The target is a DUF7281 domain-containing protein from Variovorax.

Target sequence: MPYEVLLVCENLEPLLQLHEFTWLNEHVKGRPCMAIYRGGPRLFGTDAAARLLAHDDRPTLAFFDFDPKGLSMAASLPRREAVCLPPWPALREAVLAQKRTHLYTNSYQHSSAHLDAVDDASITLAWGRLRSLATGLNQEGFPR

Starting minibinder: MDIEEKLPGITIEELKKIFEEAGLDFEVLEPFEDESIDGKKAVVIFLRNKKDENENIALRIRLN

The two are predicted to dock like this:
Amino acid sequence: MPYEVLLVCENLEPLLQLHEFTWLNEHVKGRPCMAIYRGGPRLFGTDAAARLLAHDDRPTLAFFDFDPKGLSMAASLPRREAVCLPPWPALREAVLAQKRTHLYTNSYQHSSAHLDAVDDASITLAWGRLRSLATGLNQEGFPR
Amino acid sequence: MDIEEKLPGITIEELKKIFEEAGLDFEVLEPFEDESIDGKKAVVIFLRNKKDENENIALRIRLN
């Protein structure tokens, strides 16, 4: 088996720095893992990654920003086994220290209706935590 | 050296087959080694889409 779990990463830089996020192993659990960049507006469009996700049958791990858009994408990820976030105490401290409030407000209106309707315990928990802080954090700011 | 041919747990041909089964035709660009989450070797690979220059893939394989 070439890999057992597919990690989908929102941003390219965190994919290249994946080894720095040692807490990810709580979700990967030592399994053979392929991590892919979800895509963006140039050179790495989202279509190729989306086709792989639609064709592949392995469980997925969502490694996205901690903001309404990131959680909404995680909620839509097929076969999602986990929402990969740093341990809550460390994540909370980083969010409060970095004060990236625009990450929350910029995507709140677009994503909140979807997130409010999701019937998935891991998404509901993360969304509740995100709302309690009313500020988000991009992957590059996640604790290591 | 043999990163492209001797990846632990997967070969470049196996990777290409996975993408071909998804209808994707890629050229593997020169990979490089890096560390994985648990300190084991990983390989970072860029795939150039032969049919669409804007639909390339960046991936990272954690080798166990």

Every structure and every effect on binding described here is a computed prediction, not a measurement.

## Round 1

What happens when the binder receives Leu15Ile, Glu21Ala, Glu55Trp and Ala58Ser? The predicted effect is strongly negative, and the starting design remains the template. No reliable bound structure emerges. In the template, loop residue Glu55 hydrogen-bonds to the backbone of the target's Asp47 and Ala48. Tryptophan is unlikely to reproduce those bonds, but any of the four changes could be responsible.

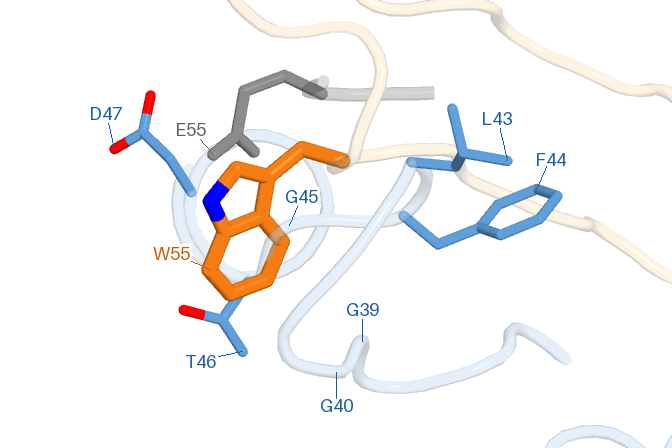
Glu55Trp overlaid on the earlier pose, with the old side chain gray, the new one orange and target residues, including Gly45 and Asp47, blue. The close-ups each come from a single predicted structure, whose polar contacts are dashed; the text goes by what most predictions agree on, which may be fewer bonds.

## Round 2

How do Ile37Pro and Leu59Val fare? The predicted effect is about neutral, so the template stays. Loop residue Ile37 rests against the target's Thr22, Leu24 and Asn25, contacts that proline gives up. In the fourth strand, Val59 keeps the target's Ile36 and adds Met34. Either the loop contacts matter little or the changes offset each other.

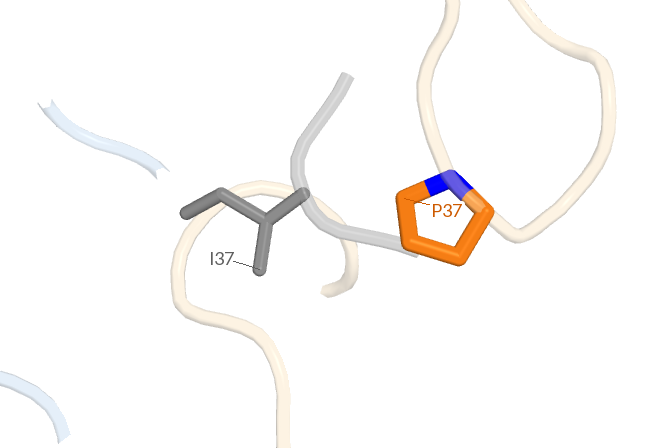
Ile37Pro, with the old binder overlaid on the new pose and no target residue near enough to draw.

## Round 3

What about Ala22Glu, Glu55Asp and Ile57Val? This variant is inferior by the score, and its placement is uncertain. Aspartate may be too short for Glu55's hydrogen bonds, and valine may lose Ile57's contact with the target's Ala48. Glu22 also puts a charge where a small helix residue meets the target's His55.

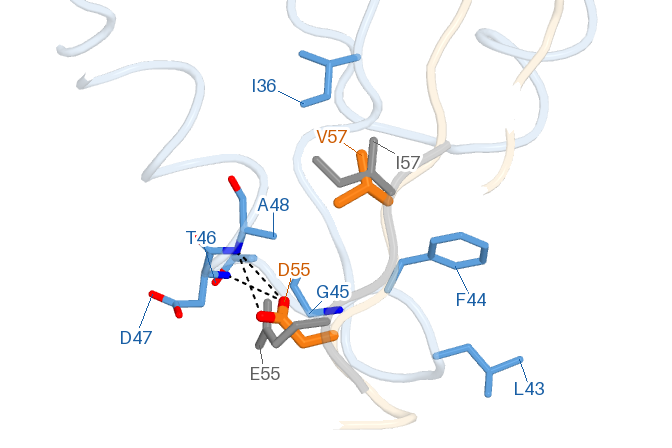
Glu55Asp and Ile57Val near the target's Gly45, Asp47 and Ala48.

## Round 4

Where do Gly9Leu, Glu55Ile and Leu59Ile lead? To a large negative predicted effect, with no dependable pose. Ile55 removes a negative charge near the target's Asp47, but its side chain cannot hydrogen-bond. Replacing Gly9, which only grazes the target's Pro2, might also strain that binder loop.

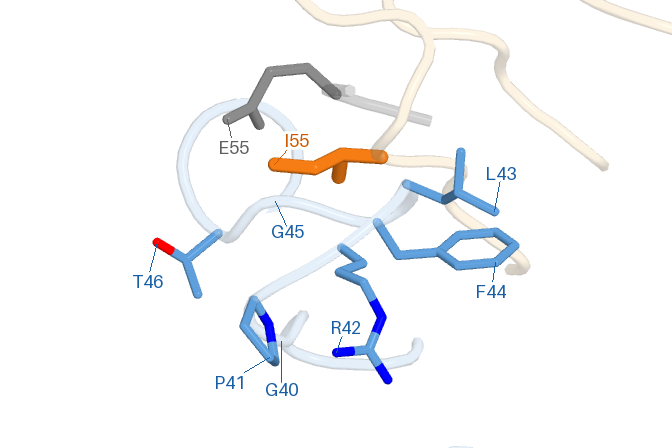
Glu55Ile overlaid on the earlier pose, near the target's Leu43, Phe44 and Gly45.

## Round 5

What do Leu59Gln and Ile61Ala do? They leave the design far inferior by the score, without a trustworthy complex. The original strand residues cover the target's Ile36 and Met34, respectively. Making one polar and shrinking the other probably weakens this hydrophobic patch.

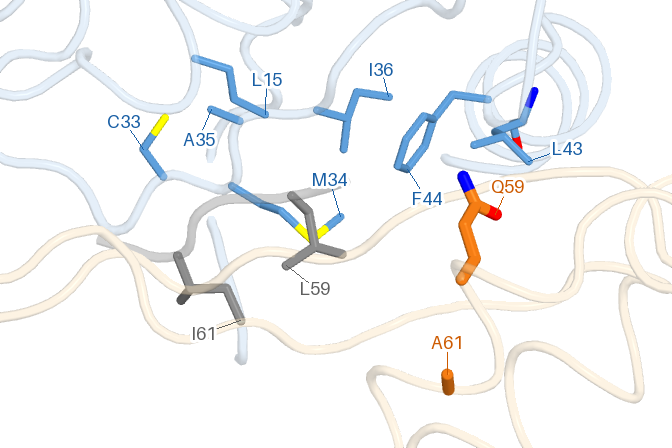
Leu59Gln and Ile61Ala overlaid on the earlier pose, beside the target's Met34 and Ile36.

## Round 6

Do Leu24Met and Ile57Leu make a difference? By the score, hardly any, and neither is kept. Met24 lies against the target's Ala48 and Arg51, as leucine does, while Leu57 keeps Ala48 and adds Ala49. Both sites seem to accept a similar hydrophobic side chain.

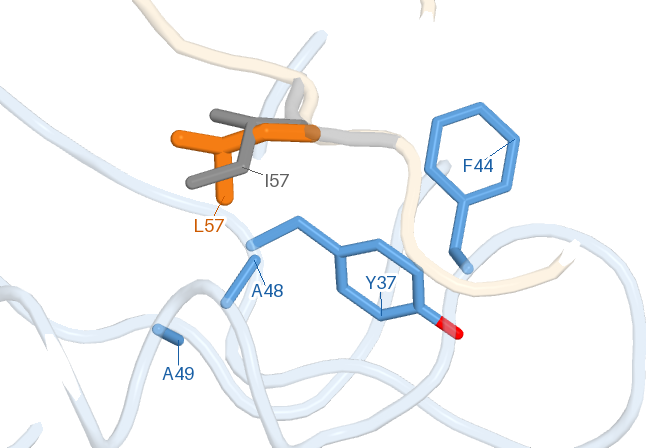
Ile57Leu beside the target's Ala48 and Ala49.

## Round 7

How does the binder respond to Ser36Asn, Arg60Thr and Arg62Leu? The result is superior by the score and becomes the template.

Thr60 gives up arginine's hydrogen bonds to the target's Leu16 and His19, but keeps those to Leu15 and Ala35 and now nestles against both Leu15 and Leu18. Leu62 trades contacts with the target's Gly30 and Cys33 for Leu18 and His19. In the second strand, Asn36 and the unchanged Asp34 both hydrogen-bond to the target's His19, while the binder's Ile37 loses its contacts. This leucine-rich surface may prefer compact, uncharged neighbors, though no change is tested alone.

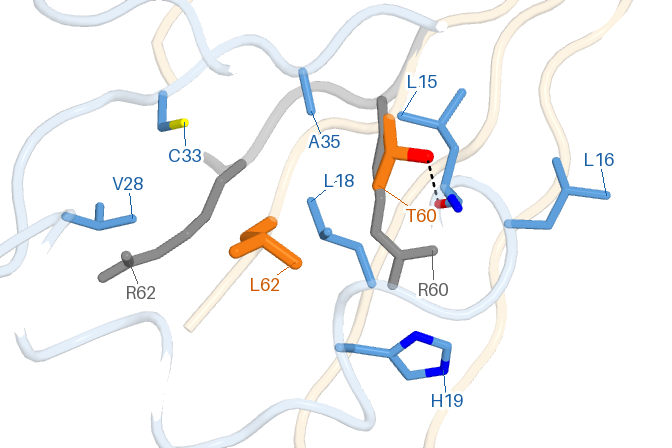
Arg60Thr and Arg62Leu near the target's Leu15, Leu18 and His19.

## Round 8

What follows from Asn56Arg and Thr60Lys? The predicted effect is sharply negative. Arg56 keeps the backbone pairing with the target's Leu43 but lacks asparagine's additional hydrogen bond there. Lys60 bonds to the backbone of the target's Leu16 instead of Leu15, and the binder's Asp34 leaves His19. Long, charged side chains may fit these close-set sites poorly.

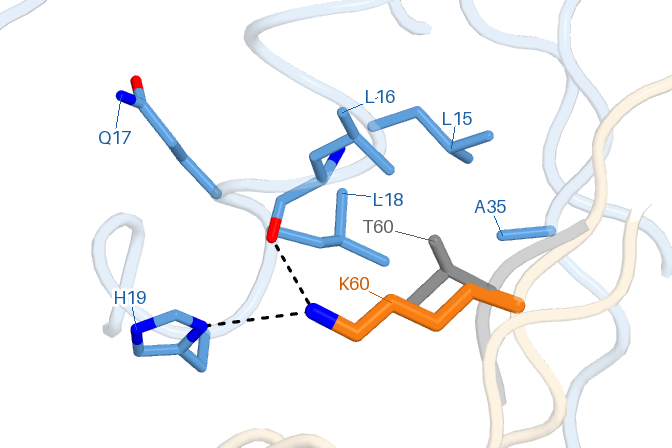
Thr60Lys beside the target's Leu15, Leu16 and Leu18.

## Round 9

And Glu35Arg with Asn36Leu, in the second strand? The pair is inferior by the score. Arg35 gains a hydrogen bond to the backbone of the target's Leu16, but both Leu36 and Asp34 lose touch with the target's His19. The new bond apparently does not compensate.

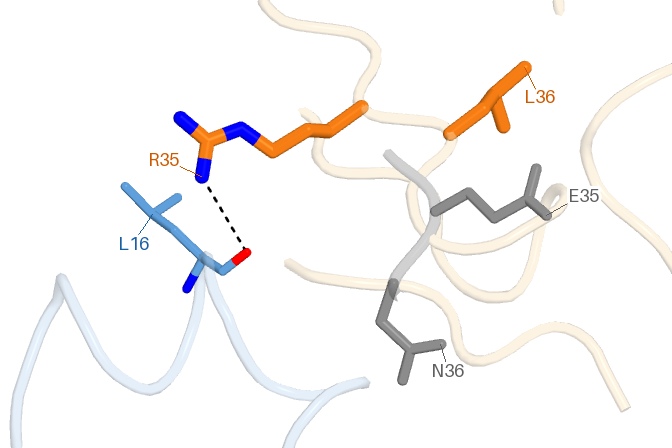
Glu35Arg and Asn36Leu near the target's Leu16, with the old binder overlaid on the new pose.

## Round 10

What comes of Ala58Ser, Leu59Gln and Thr60Ser? A strongly negative predicted effect, and no clear binding position. In the template, these residues touch the target's Phe44, Met34, Ile36, Leu15 and Leu18. Every change makes the strand more polar, which plausibly mismatches that oily surface.

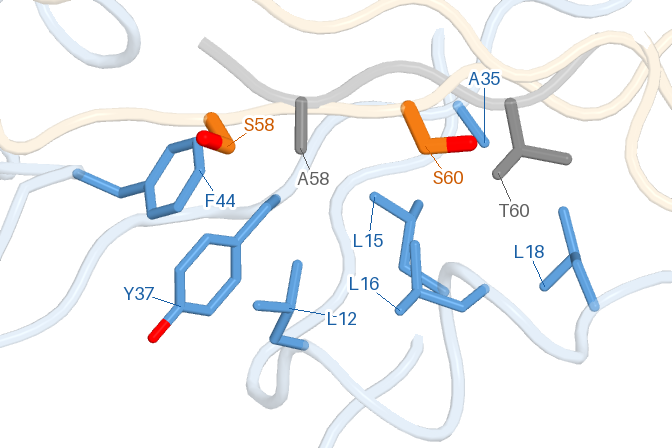
Ala58Ser and Thr60Ser overlaid on the earlier pose, near the target's Leu15, Leu18 and Phe44.

## Round 11

How do Leu24Phe and Phe26Ile compare with the template? They are far inferior by the score, and the complex is poorly defined. Leu24 sits against the target's Ala48 and Arg51, while Phe26 just brushes Ala48. Since methionine is tolerated at 24, a rigid ring may crowd the site, or losing Phe26 may disturb the binder's core.

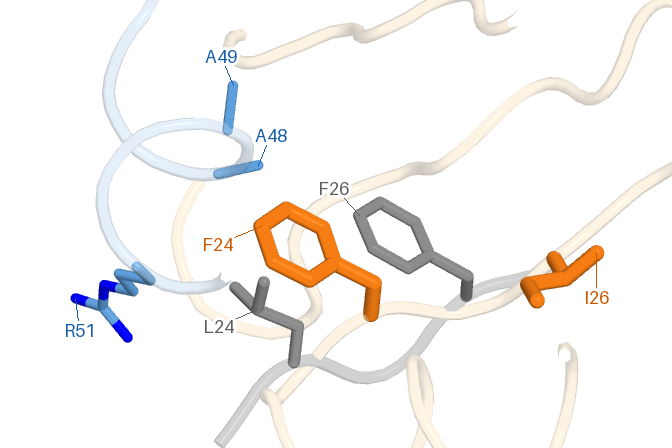
Leu24Phe and Phe26Ile overlaid on the earlier pose, near the target's Ala48 and Arg51.

## Round 12

What is the effect of Glu35Arg, Asp38Pro, Glu55Asn and Ile57Arg? It is predicted to be large and negative, with no convincing pose. Glu35 and Asp38 scarcely reach the target, so likelier causes are replacing Glu55's hydrogen-bonding group and putting a bulky charge where Ile57 meets the target's Ala48 and Ala49.

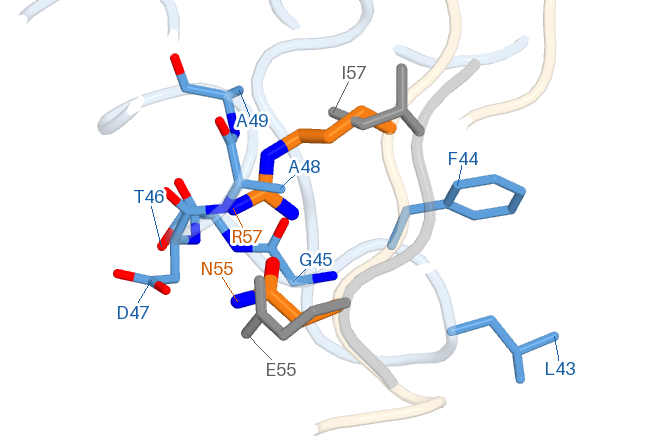
Glu55Asn and Ile57Arg overlaid on the earlier pose, near the target's Asp47, Ala48 and Ala49.

## Round 13

What if the changes are Ile10Leu, Phe46Ala and Ile61Leu? By the score, this design is greatly inferior, and it cannot be placed reliably. Ile10 touches the target's Pro2 and Tyr3, and Ile61 only skims Cys33. Phe46Ala is the most drastic change, removing a third-strand ring that meets the target's Phe44 and may also support the binder's fold.

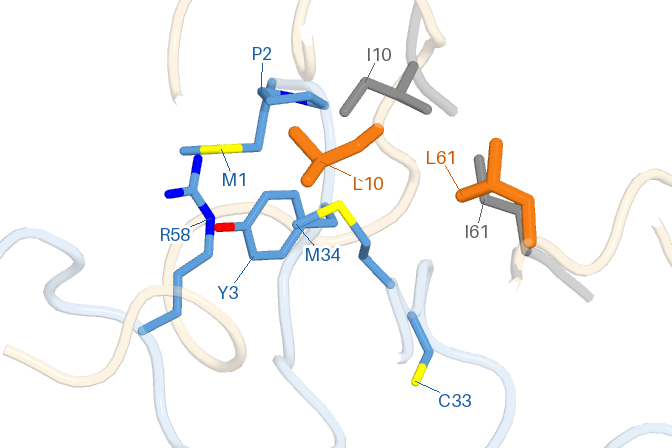
Ile10Leu and Ile61Leu overlaid on the earlier pose, near the target's Pro2, Tyr3 and Cys33.

## Round 14

What do Asp34Lys, Ala42Ile, Ile61Phe and Leu63Lys bring? The predicted effect is positive, and all four enter the template.

Lys34 exchanges aspartate's bond to the target's His19 for one to the Leu16 backbone, and removes a negative charge near the target's Glu20. Phe61 reaches the target's Met34, while Ile42 offers His19 a larger side chain. Position 63 has no lasting target contact either way. Less repulsion and fuller packing could both contribute.

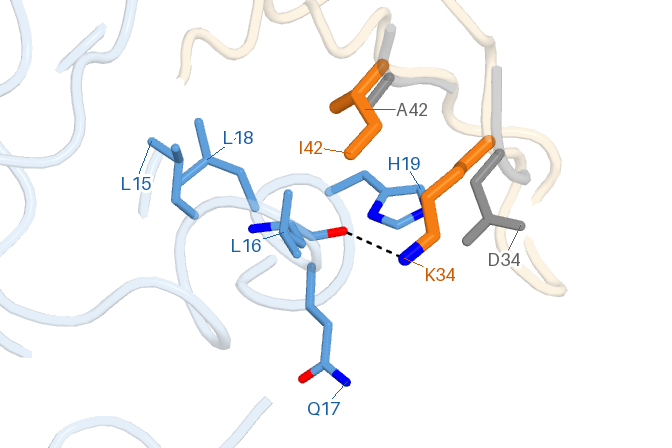
Asp34Lys and Ala42Ile near the target's Leu16, Leu18 and His19.

## Round 15

How do Ile10Tyr, Phe19Leu, Lys40Tyr and Asn54Leu turn out? The predicted effect is heavily negative, leaving the binding arrangement unclear. In the template, Ile10 meets the target's Pro2, helix residue Phe19 meets Leu52, and Asn54 pairs backbones with Gly45. Leucine might reshape the loop at 54 or underfill the space at 19, but the cause is unresolved.

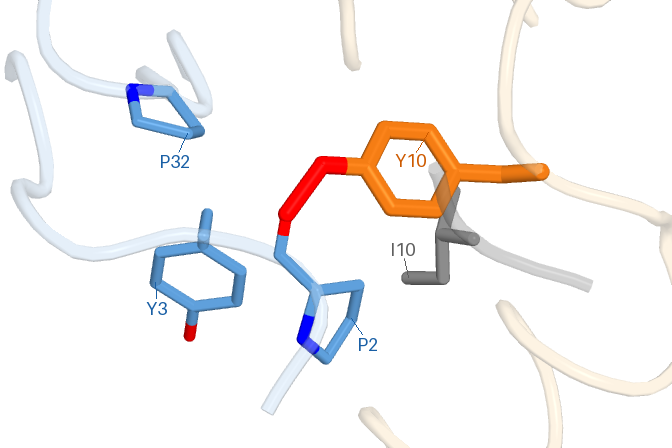
Ile10Tyr near the target's Pro2, Tyr3 and Pro32.

## Round 16

Where do Asn56Lys, Ala58Pro and Asn64Lys leave the design? It is inferior by the score. Pro58 adds packing against the target's Leu12 and Tyr37, but Lys56 loses both of asparagine's hydrogen bonds to Leu43. The binder's Lys34 and Asn36 lose their bonds too, and position 64 stays clear of the target. The lost bonds may outweigh the extra packing.

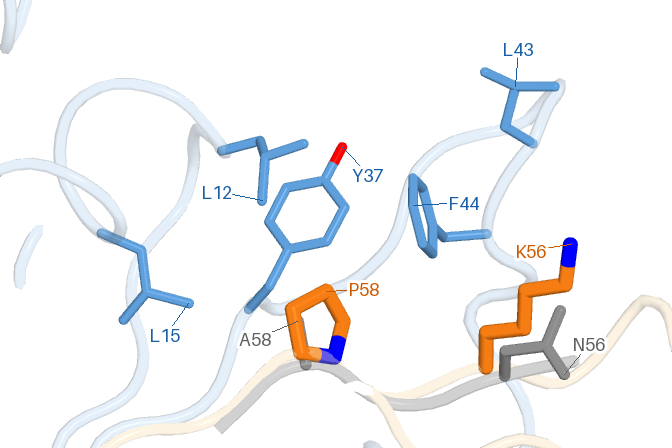
Asn56Lys and Ala58Pro near the target's Tyr37, Leu43 and Phe44.

## Round 17

What results from Asn36Ser and Leu59Val? This variant is superior by the score, and both changes are kept. Restoring Ser36 gives up the hydrogen bond to the target's His19, and Val59 retains Ile36 but not Met34. The binder's helix gains contacts: Ile18 with the target's Pro2 and Met34, and Ala22 with Leu52.

Valine suits strands and may let the helix settle closer. Yet it is part of a neutral pair in round 2, and Lys34 and Thr60 each lose a hydrogen bond here, so the contacts only partly explain the gain.

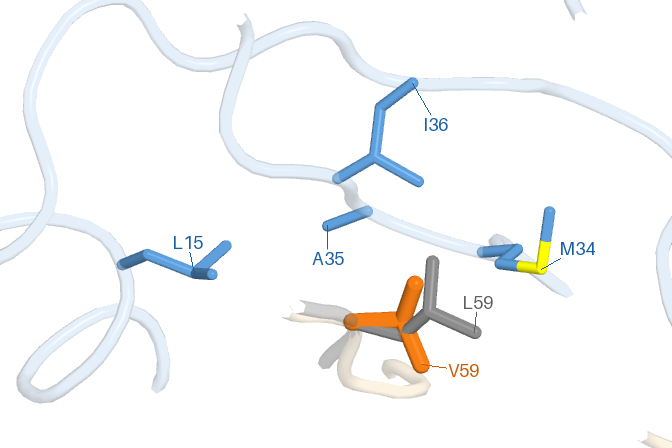
Leu59Val beside the target's Met34 and Ile36.

## What the predictions favor

The round 17 design is the best overall, far superior to the start by the score and with a confidently predicted interface. It carries Asp34Lys, Ala42Ile, Leu59Val, Arg60Thr, Ile61Phe, Arg62Leu and Leu63Lys.

Final sequence: MDIEEKLPGITIEELKKIFEEAGLDFEVLEPFEKESIDGKKIVVIFLRNKKDENENIAVTFLKN

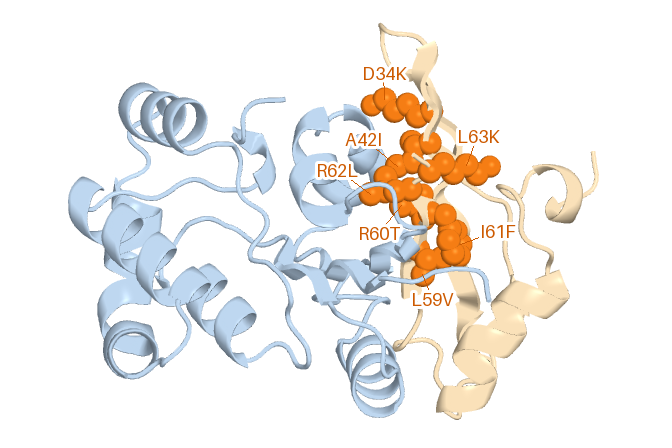
The final complex, with the target pale blue, the binder pale orange and side chains that differ from the start as orange spheres.

The predictions favor a binder strand whose backbone, at 58, 60 and 62, pairs with the target's Tyr37, Ala35 and Cys33. Its side chains should be hydrophobic or compact: Ile57 against the target's Ala49, Val59 on Ile36, Thr60 on Leu15, Phe61 on Met34 and Leu62 on Leu18.

The preceding binder loop supplies hydrogen bonds, from Asn54 to the target's Gly45, Glu55 to Asp47 and Ala48, and Asn56 to Leu43. Every variant altering this loop is inferior, although each carries other changes too.

Around this center, the favored design has nonpolar residues at binder positions 18, 19, 22 and 24, covering the target's Met34, Leu52 and Ala48. Ile42 meets the target's Leu16, Leu18 and His19, Phe46 meets Phe44, and position 34 is no longer acidic.

As far as these combined changes can show, the predictions argue against glutamine at 59, long charged side chains at 56, 57 or 60, and alanine at 46 or 61.